Mutations in an antibody Fv modelled against a Filimonas DUF4907 domain-containing protein

The target was a DUF4907 domain-containing protein from Filimonas, possibly a single domain of it: MLLAVVSCKEQKKKESPDDLLPIELKLVQLGEGQWGYDIYVDHKMYIKQDRIPAVSGLHAFVSKEEAEKTGKLVVEKIKKGQVPALSKAEIQQLNITIK

The starting Fv, numbered sequentially along each chain, was: VH: QVQLVESGGGVVQPGGSLRLSCAASGFDFDSFFMHWVRQVPGKGLEWVAIIWPTGRVKYYADSVQGRFTISRDNSKKTLFLRMNSLRAEDTAVYYCAKFDYGSDYRMYWGQGTLVTVSS VL: DIQMTQSPSTLSASVGDRVTITCRASQGVDIHLAWYQQKPGKAPKLLIYKADELESGVPSRFSGSGSGTEFTLTITSLQPEDFATYYCQQSLDLLTFGQGTKVEIK

In silico complex, binder last:
């Protein structure tokens, strides 16, 4: 009769490639001197950001560079499995212009 | 228009199991973080679980960890909550919720479905 | 986890009164705070988001203030339809809710 030998014992299951999922940060010009970003994970949109997070009111990023450094911080949170909310302290540490 | 319609609630005995569904329409379901929030009748709101858009990352409240499983089927635009080892304290209205972690930090709610755990 | 504590738990008031409800976070939540109104048998209704921004269609007698750890919802002239339960909710780290404040007719 058939002989089947199964001795595969996994002490820990490798999680799906969350830390290896492709993440794309796209900078978006919303108007003159107005910037935002879109973040995609595995080619699906996770974040559409058209204003500076963690501040009151409707303030777009004033430059591509400020949008980019903010978006990169959100990408790092996503890679760590953290909810992608930003604090005021984090925005202040990035020296983001609030007009 | 965002619509979230929960179903699958009912009466179940302690130790039993139940699966809730939430049908979503009016938005790109695949792109959003989804939550379950519950409310014991006459009491406050309690967050239960979150699932990320891909379905790979999930977090649970301590009160349900190990007993409940959140999942999603993006092709059917449906969120699920499988509840095992149900207890009397799990009796609540269960809400499906969409949360925008982008610009507005606003939450959209379904109408809820009642789960009653009693002998 | 960030715990949210509301006070008072119950408040008796008359039509026309100024009502103030307080929400305290165990850790700073910046402006990531919302206020909801809930009537029996209904899902919560958003009133205020980002601590002080009024949701569309909500009467101007409602206002929110505060940041960090201390937040206040104010109704400047209570109306009959405002008798309800009110909840605060933080969204900086997952979601957590205050235990609610029931506003009752005196």
């Amino acid at each position: 009769m058939l002989l089947a030998v199964v001795s595969c014992k996994e002490q820990k299951k490798k999680e799906s490639p969350d830390d290896l999922l492709p993440i794309e940060l796209k900078l978006v010009q919303l108007g003159e001197g107005q910037w935002g970003y879109d973040i995609y994970v595995d080619h699906k949109m996770y974040i559409k950001q058209d204003r500076i997070p963690a501040v009151s009111g409707l303030h777009a990023f004033v430059s591509k560079e400020e949008a980019e450094k903010t978006g990169k911080l959100v990408v790092e949170k996503i890679k760590k499995g953290q909810v992608p909310a930003l604090s005021k302290a984090e925005i202040q540490q990035l020296n983001i212009t609030i007009k | 228009q965002v619509q979230l319609v929960e179903s699958g609630g009912g009466v179940v005995q302690p130790g039993g199991s139940l699966r809730l569904s939430c049908a979503a329409s009016g938005f790109d379901f695949d792109s959003f973080f989804m939550h379950w929030v519950r409310q014991v009748p006459g009491k406050g709101l309690e967050w239960v679980a979150i699932i990320w858009p891909t379905g790979r990352v999930k977090y649970y409240a301590d009160s349900v960890q190990g007993r409940f499983t959140i999942s999603r089927d993006n092709s059917k635009k449906t969120l699920f909550l499988r509840m095992n080892s149900l207890r009397a304290e799990d009796t609540a209205v269960y809400y499906c919720a969409k949360f925008d972690y982008g610009s507005d930090y606003r939450m959209y709610w379904g109408q809820g479905t009642l789960v009653t755990v009693s002998s | 986890d960030i715990q949210m504590t509301q006070s008072p738990s119950t408040l008796s008031a008359s039509v026309g009164d100024r009502v103030t409800i307080t929400c305290r976070a165990s850790q700073g939540v910046d402006i990531h705070l919302a206020w909801y109104q809930q009537k029996p048998g209904k899902a919560p209704k958003l009133l205020i988001y980002k601590a002080d921004e009024l949701e569309s269609g909500v009467p101007s007698r409602f206002s929110g203030s505060g940041s960090g750890t201390e937040f206040t919802l104010t109704i400047t002239s209570l109306q009959p339809e405002d008798f309800a339960t009110y909840y605060c909710q933080q969204s900086l780290d997952l979601l957590t809710f205050g235990q609610g404040t029931k506003v009752e007719i005196k």

All structures and outcomes here were computed, and no affinity measurement supports them.

1. The first design carried VL V29I in CDR-L1, where valine had no steady contact with the target. The mutation was predicted to be tolerated, without gain, and the starting Fv remained the baseline. Isoleucine made no steady contact either, so its extra carbon probably had little bearing on the interface.

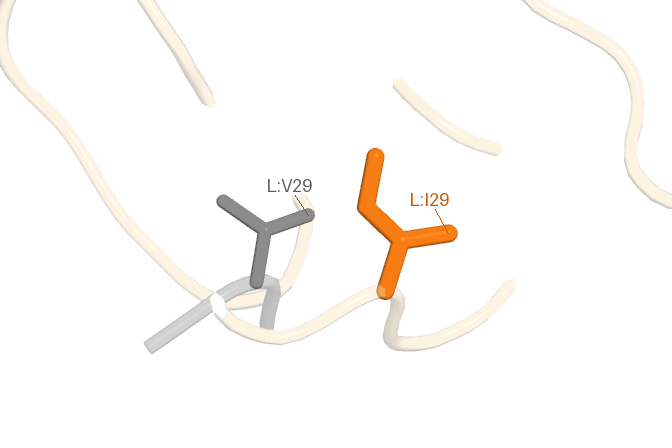
VL V29I, with no target residue near enough to draw; close-ups show the old side chain in gray, the new in orange and target residues in blue. Here and below, any dashes link polar atoms that lie close in one sampled model; some don't hold up in repeat predictions, and the text doesn't count them.

2. VL D30R replaced an aspartate that lay against target S87 and K88 and hydrogen-bonded to the K88 backbone. The calculation strongly disfavored it, and it was dropped. No reliable binding pose emerged. K88 begins a helix, where a short, negative side chain can accept hydrogen bonds from exposed backbone amides; arginine was presumably unable to fill that role.

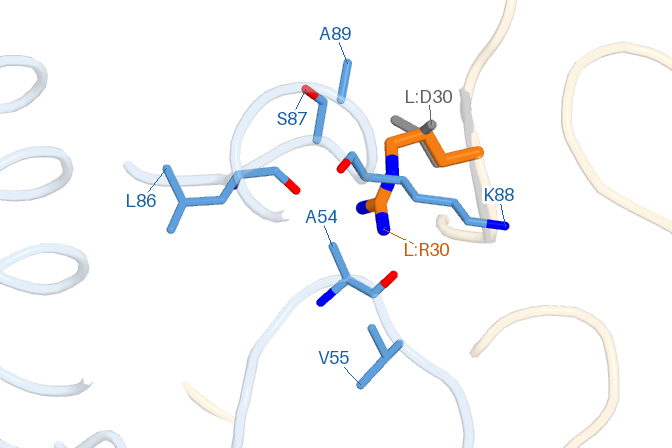
VL D30R, laid onto the earlier pose, with target A54, V55 and L86 to A89.

3. In CDR-H3, VH S103N changed a serine that hydrogen-bonded to target Q49 and D50 and touched R51. The modelled interface improved, and this design became the baseline. Asparagine kept those partners and added hydrogen bonds to the backbone of target K48 and R51, while VH R56 gained contact with target P17. The longer amide, both donor and acceptor, appeared well matched to this polar stretch.

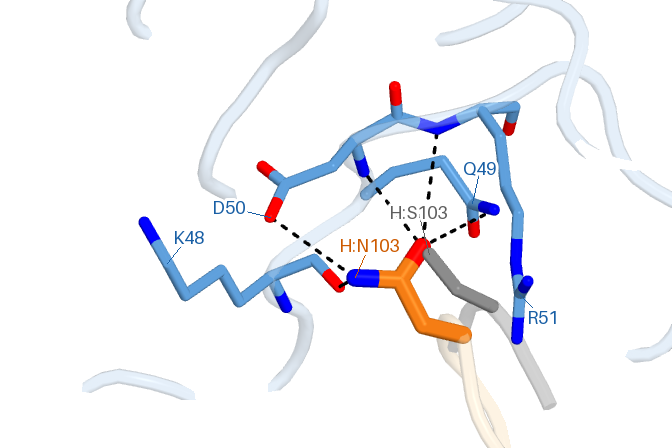
VH S103N with target K48, Q49, D50 and R51.

4. VH F33L altered a CDR-H1 ring that rested on target Y46 and P84. The design was much less likely to bind, by the model, and was discarded. Leucine reached Y46 but not P84, and VH T54 lost its contacts with Y46. The broad aromatic face was probably needed to span the two target rings.

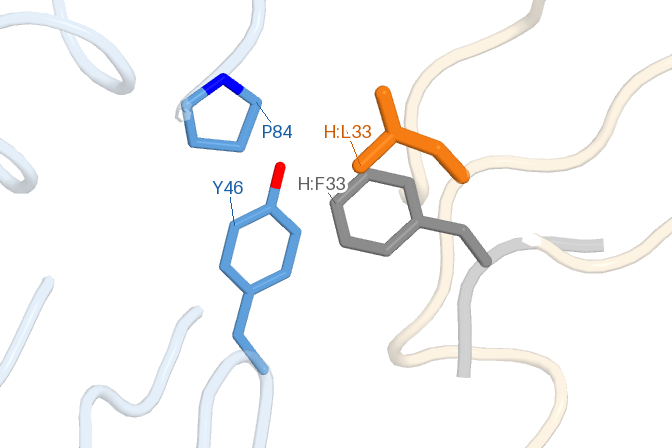
VH F33L with target Y46 and P84.

5. VH R56I exchanged a CDR-H2 arginine that touched target P17 and L21. The modelled interaction was essentially unchanged, and the baseline stood. Isoleucine retained only P17, suggesting that neither the positive charge nor this contact with L21 contributed much.

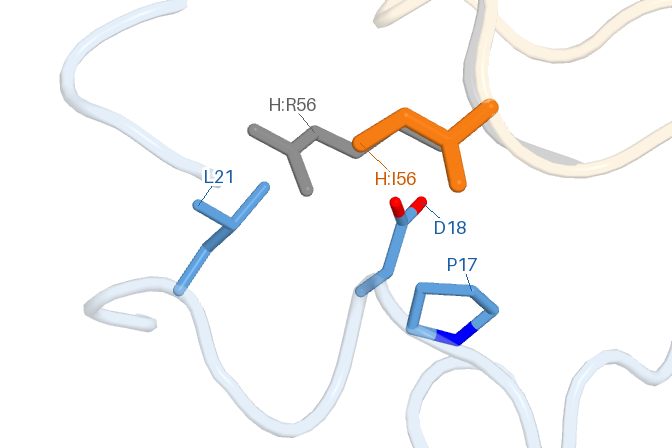
VH R56I with target P17, D18 and L21.

6. VL D30L returned to the aspartate that met target S87 and K88. It was predicted to be severely damaging and was not kept. Again the model could not place the Fv with confidence. Since a neutral replacement fared like a positive one, charge repulsion alone was an unlikely explanation; both lacked the carboxylate that bonded to the target backbone.

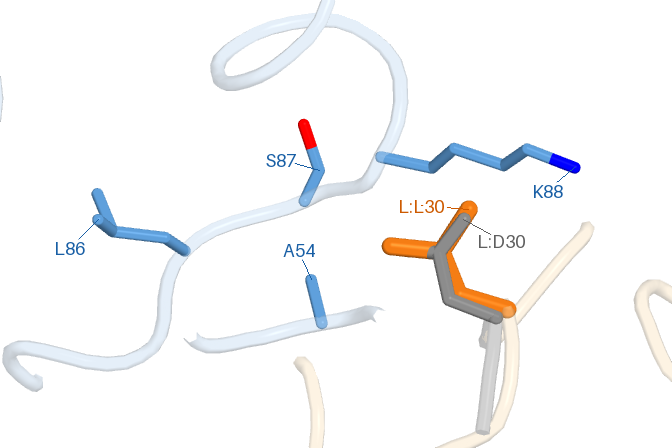
VL D30L, laid onto the earlier pose, with target A54, L86, S87 and K88.

7. VH S31I replaced a CDR-H1 serine hydrogen-bonded to the backbone of target M45, in a strand. The modelled interface deteriorated sharply, leaving the baseline in place. Isoleucine gave up that bond and lay against target V41, K44 and Y46. Other contacts formed nearby, but VH F33 and W52 both left Y46. The bulky, nonpolar side chain seemed to have shifted the Fv's seating.

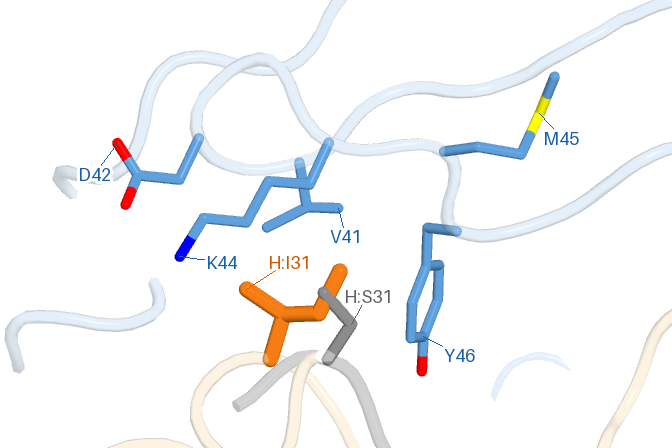
VH S31I, with the old binder laid onto the new pose, and target V41, D42, K44, M45 and Y46.

8. In CDR-L3, VL L92I changed a leucine that touched target S87. The calculation was indifferent, and the mutation was not adopted. Isoleucine made the same contact, so the branching of the side chain apparently mattered little.

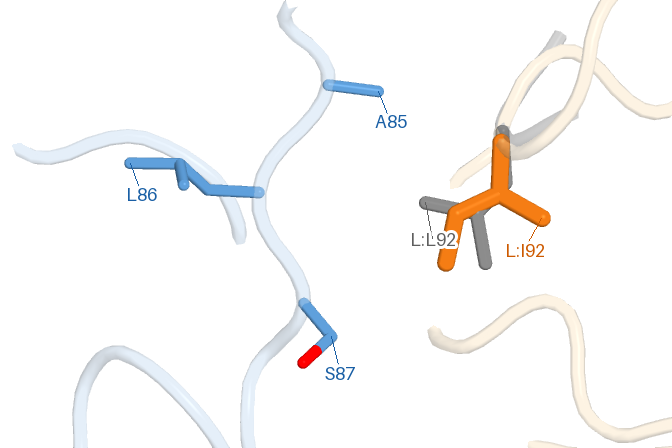
VL L92I with target A85, L86 and S87.

9. VH P53L substituted a CDR-H2 proline that sat against target Y46. The modelled interaction became far weaker, and proline was retained. Leucine still touched Y46, but VH T54 lost that residue and VH R56 lost target L21. A larger, more flexible residue may have disturbed a loop shape that proline supported.

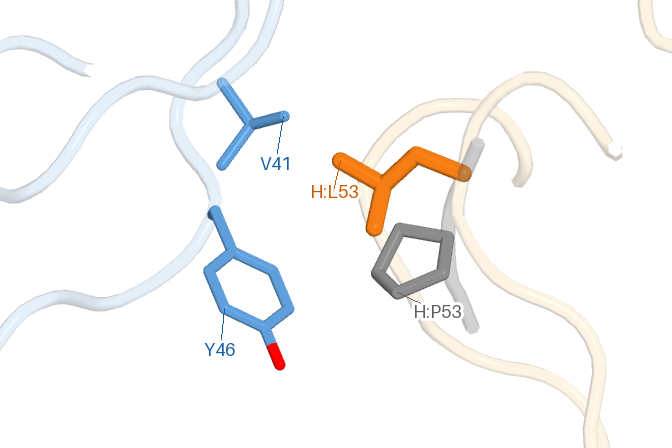
VH P53L with target V41 and Y46.

10. VH D30R reversed the charge of a CDR-H1 aspartate that formed a salt bridge with target K44. The calculation disfavored this design, which was set aside. Arginine lay against K44, bringing like charges together, and VH N103 lost its hold on target R51. Trading attraction for repulsion was the likely cause.

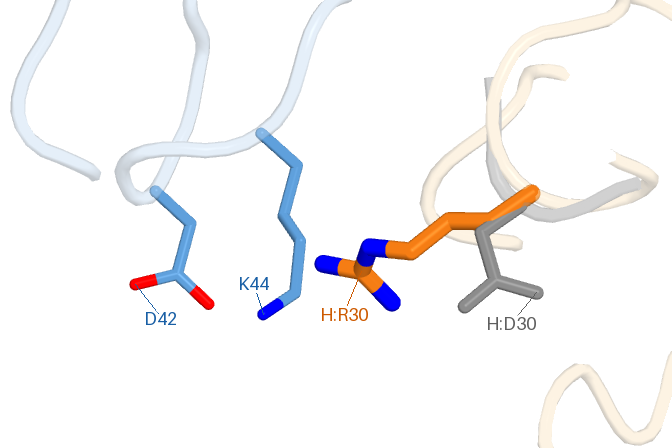
VH D30R with target D42 and K44.

11. VH Y59N shortened a CDR-H2 tyrosine that touched target K12 and G81 and hydrogen-bonded to the G81 backbone. By the model, binding became less likely, so the baseline was unchanged. Asparagine made no steady contact, and both the VH D30 salt bridge and the VH F33 contact with target Y46 disappeared. Although able to form hydrogen bonds, asparagine was probably too short to reach G81.

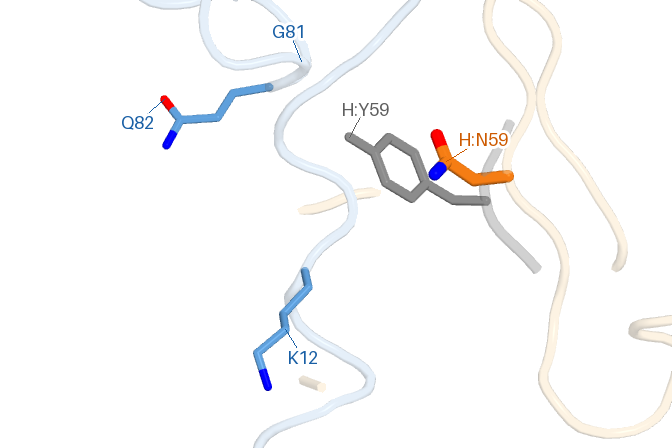
VH Y59N with target K12, G81 and Q82.

12. VH S31L revisited the serine bonded to the backbone of target M45. The mutation was predicted to be highly damaging and was rejected. Leucine touched M45 without a hydrogen bond, and VH T54 lost its bond to target Y46. Together with S31I, this suggested that hydrophobic bulk could not substitute for a small hydroxyl beside this strand.

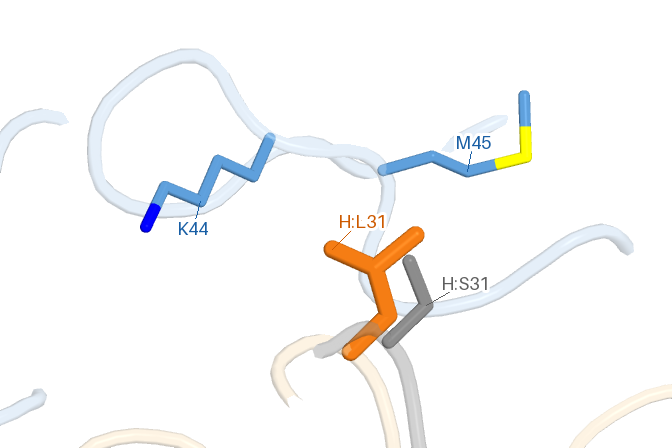
VH S31L with target K44 and M45.

13. VH W52F reduced a CDR-H2 tryptophan that contacted target Y46, I78, G81 and Q82. The calculation favored it, and it joined VH S103N in the baseline. Phenylalanine kept G81 and Q82 and exchanged Y46 and I78 for V83, while VH V57 gained target G81. The smaller ring may have fitted this target loop more closely. The hydrogen bond from VH T54 to target Y46 was lost here too, so its loss was unlikely by itself to explain the earlier setbacks.

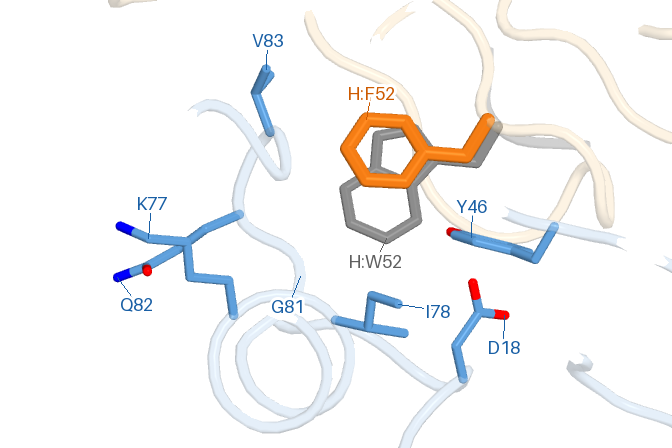
VH W52F with target D18, Y46, K77, I78, G81, Q82 and V83.

14. VH V57T placed a hydroxyl on a CDR-H2 residue that had lain against target S16 and G81. The modelled interaction weakened, and valine stayed. Threonine only grazed target P17, D18 and G81, and VH N103 no longer rested on target R51. As the two side chains are similar in shape, the added polarity probably loosened a nonpolar contact.

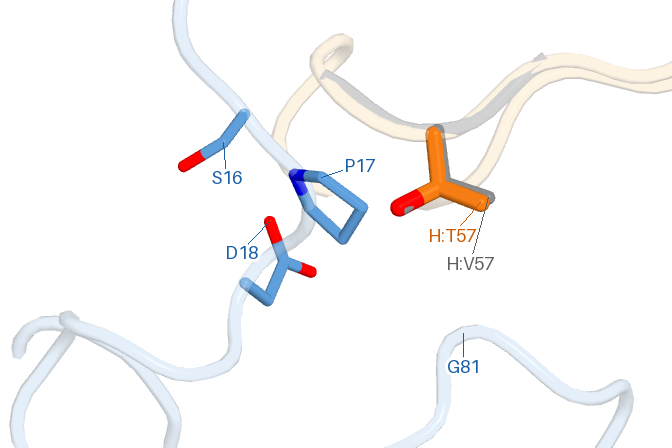
VH V57T with target S16, P17, D18 and G81.

15. VL H32Y enlarged a CDR-L1 histidine that touched target A54 and hydrogen-bonded to the backbone of L86. This was predicted to be advantageous and was carried forward. Tyrosine lay against both residues and hydrogen-bonded to the backbone of each. Bridging these two target loops apparently outweighed the loss of the contacts from VH R56, VL E53 and VL L92 to target P17, G57 and S87, respectively.

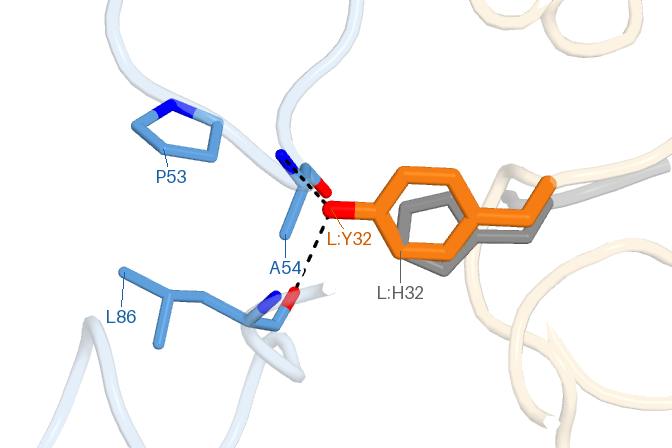
VL H32Y with target P53, A54 and L86.

The best design combined VH S103N, VH W52F and VL H32Y. Its interface was modelled with confidence, and the calculation strongly favored it over the starting Fv. Its sequence was: VH: QVQLVESGGGVVQPGGSLRLSCAASGFDFDSFFMHWVRQVPGKGLEWVAIIFPTGRVKYYADSVQGRFTISRDNSKKTLFLRMNSLRAEDTAVYYCAKFDYGNDYRMYWGQGTLVTVSS VL: DIQMTQSPSTLSASVGDRVTITCRASQGVDIYLAWYQQKPGKAPKLLIYKADELESGVPSRFSGSGSGTEFTLTITSLQPEDFATYYCQQSLDLLTFGQGTKVEIK

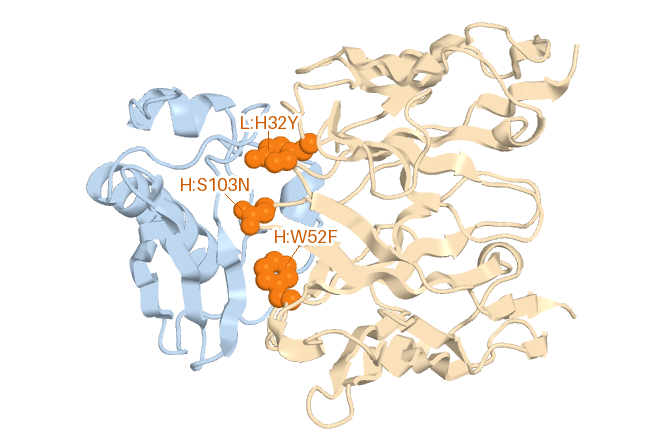
The final complex, with the target in pale blue, the Fv in pale orange and side chains that differ from the start as orange spheres.

Overall, the predictions favored side chains that could hydrogen-bond to the target's exposed backbone: serine at VH 31 for M45, asparagine at VH 103 for K48 to R51, tyrosine at VH 59 for G81, aspartate at VL 30 for K88, and tyrosine at VL 32 for A54 and L86. Around target Y46 and G81 to P84, they favored well-fitted nonpolar residues: phenylalanine at VH 33 and 52, proline at VH 53 and valine at VH 57. Target K44 was better paired with an acid at VH 30 than with a base. The VH D104 salt bridge to target R51 and the VH Y101 contacts with target V83 and P84 were present in both the starting and final models but were not tested.

VL 29, VL 92 and VH 56 each accepted isoleucine without predicted benefit. The calculations argued against hydrophobic bulk at VH 31, leucine at VH 33 or 53, a polar residue at VH 57, a short one at VH 59, and removal of the aspartate at position 30 of either chain.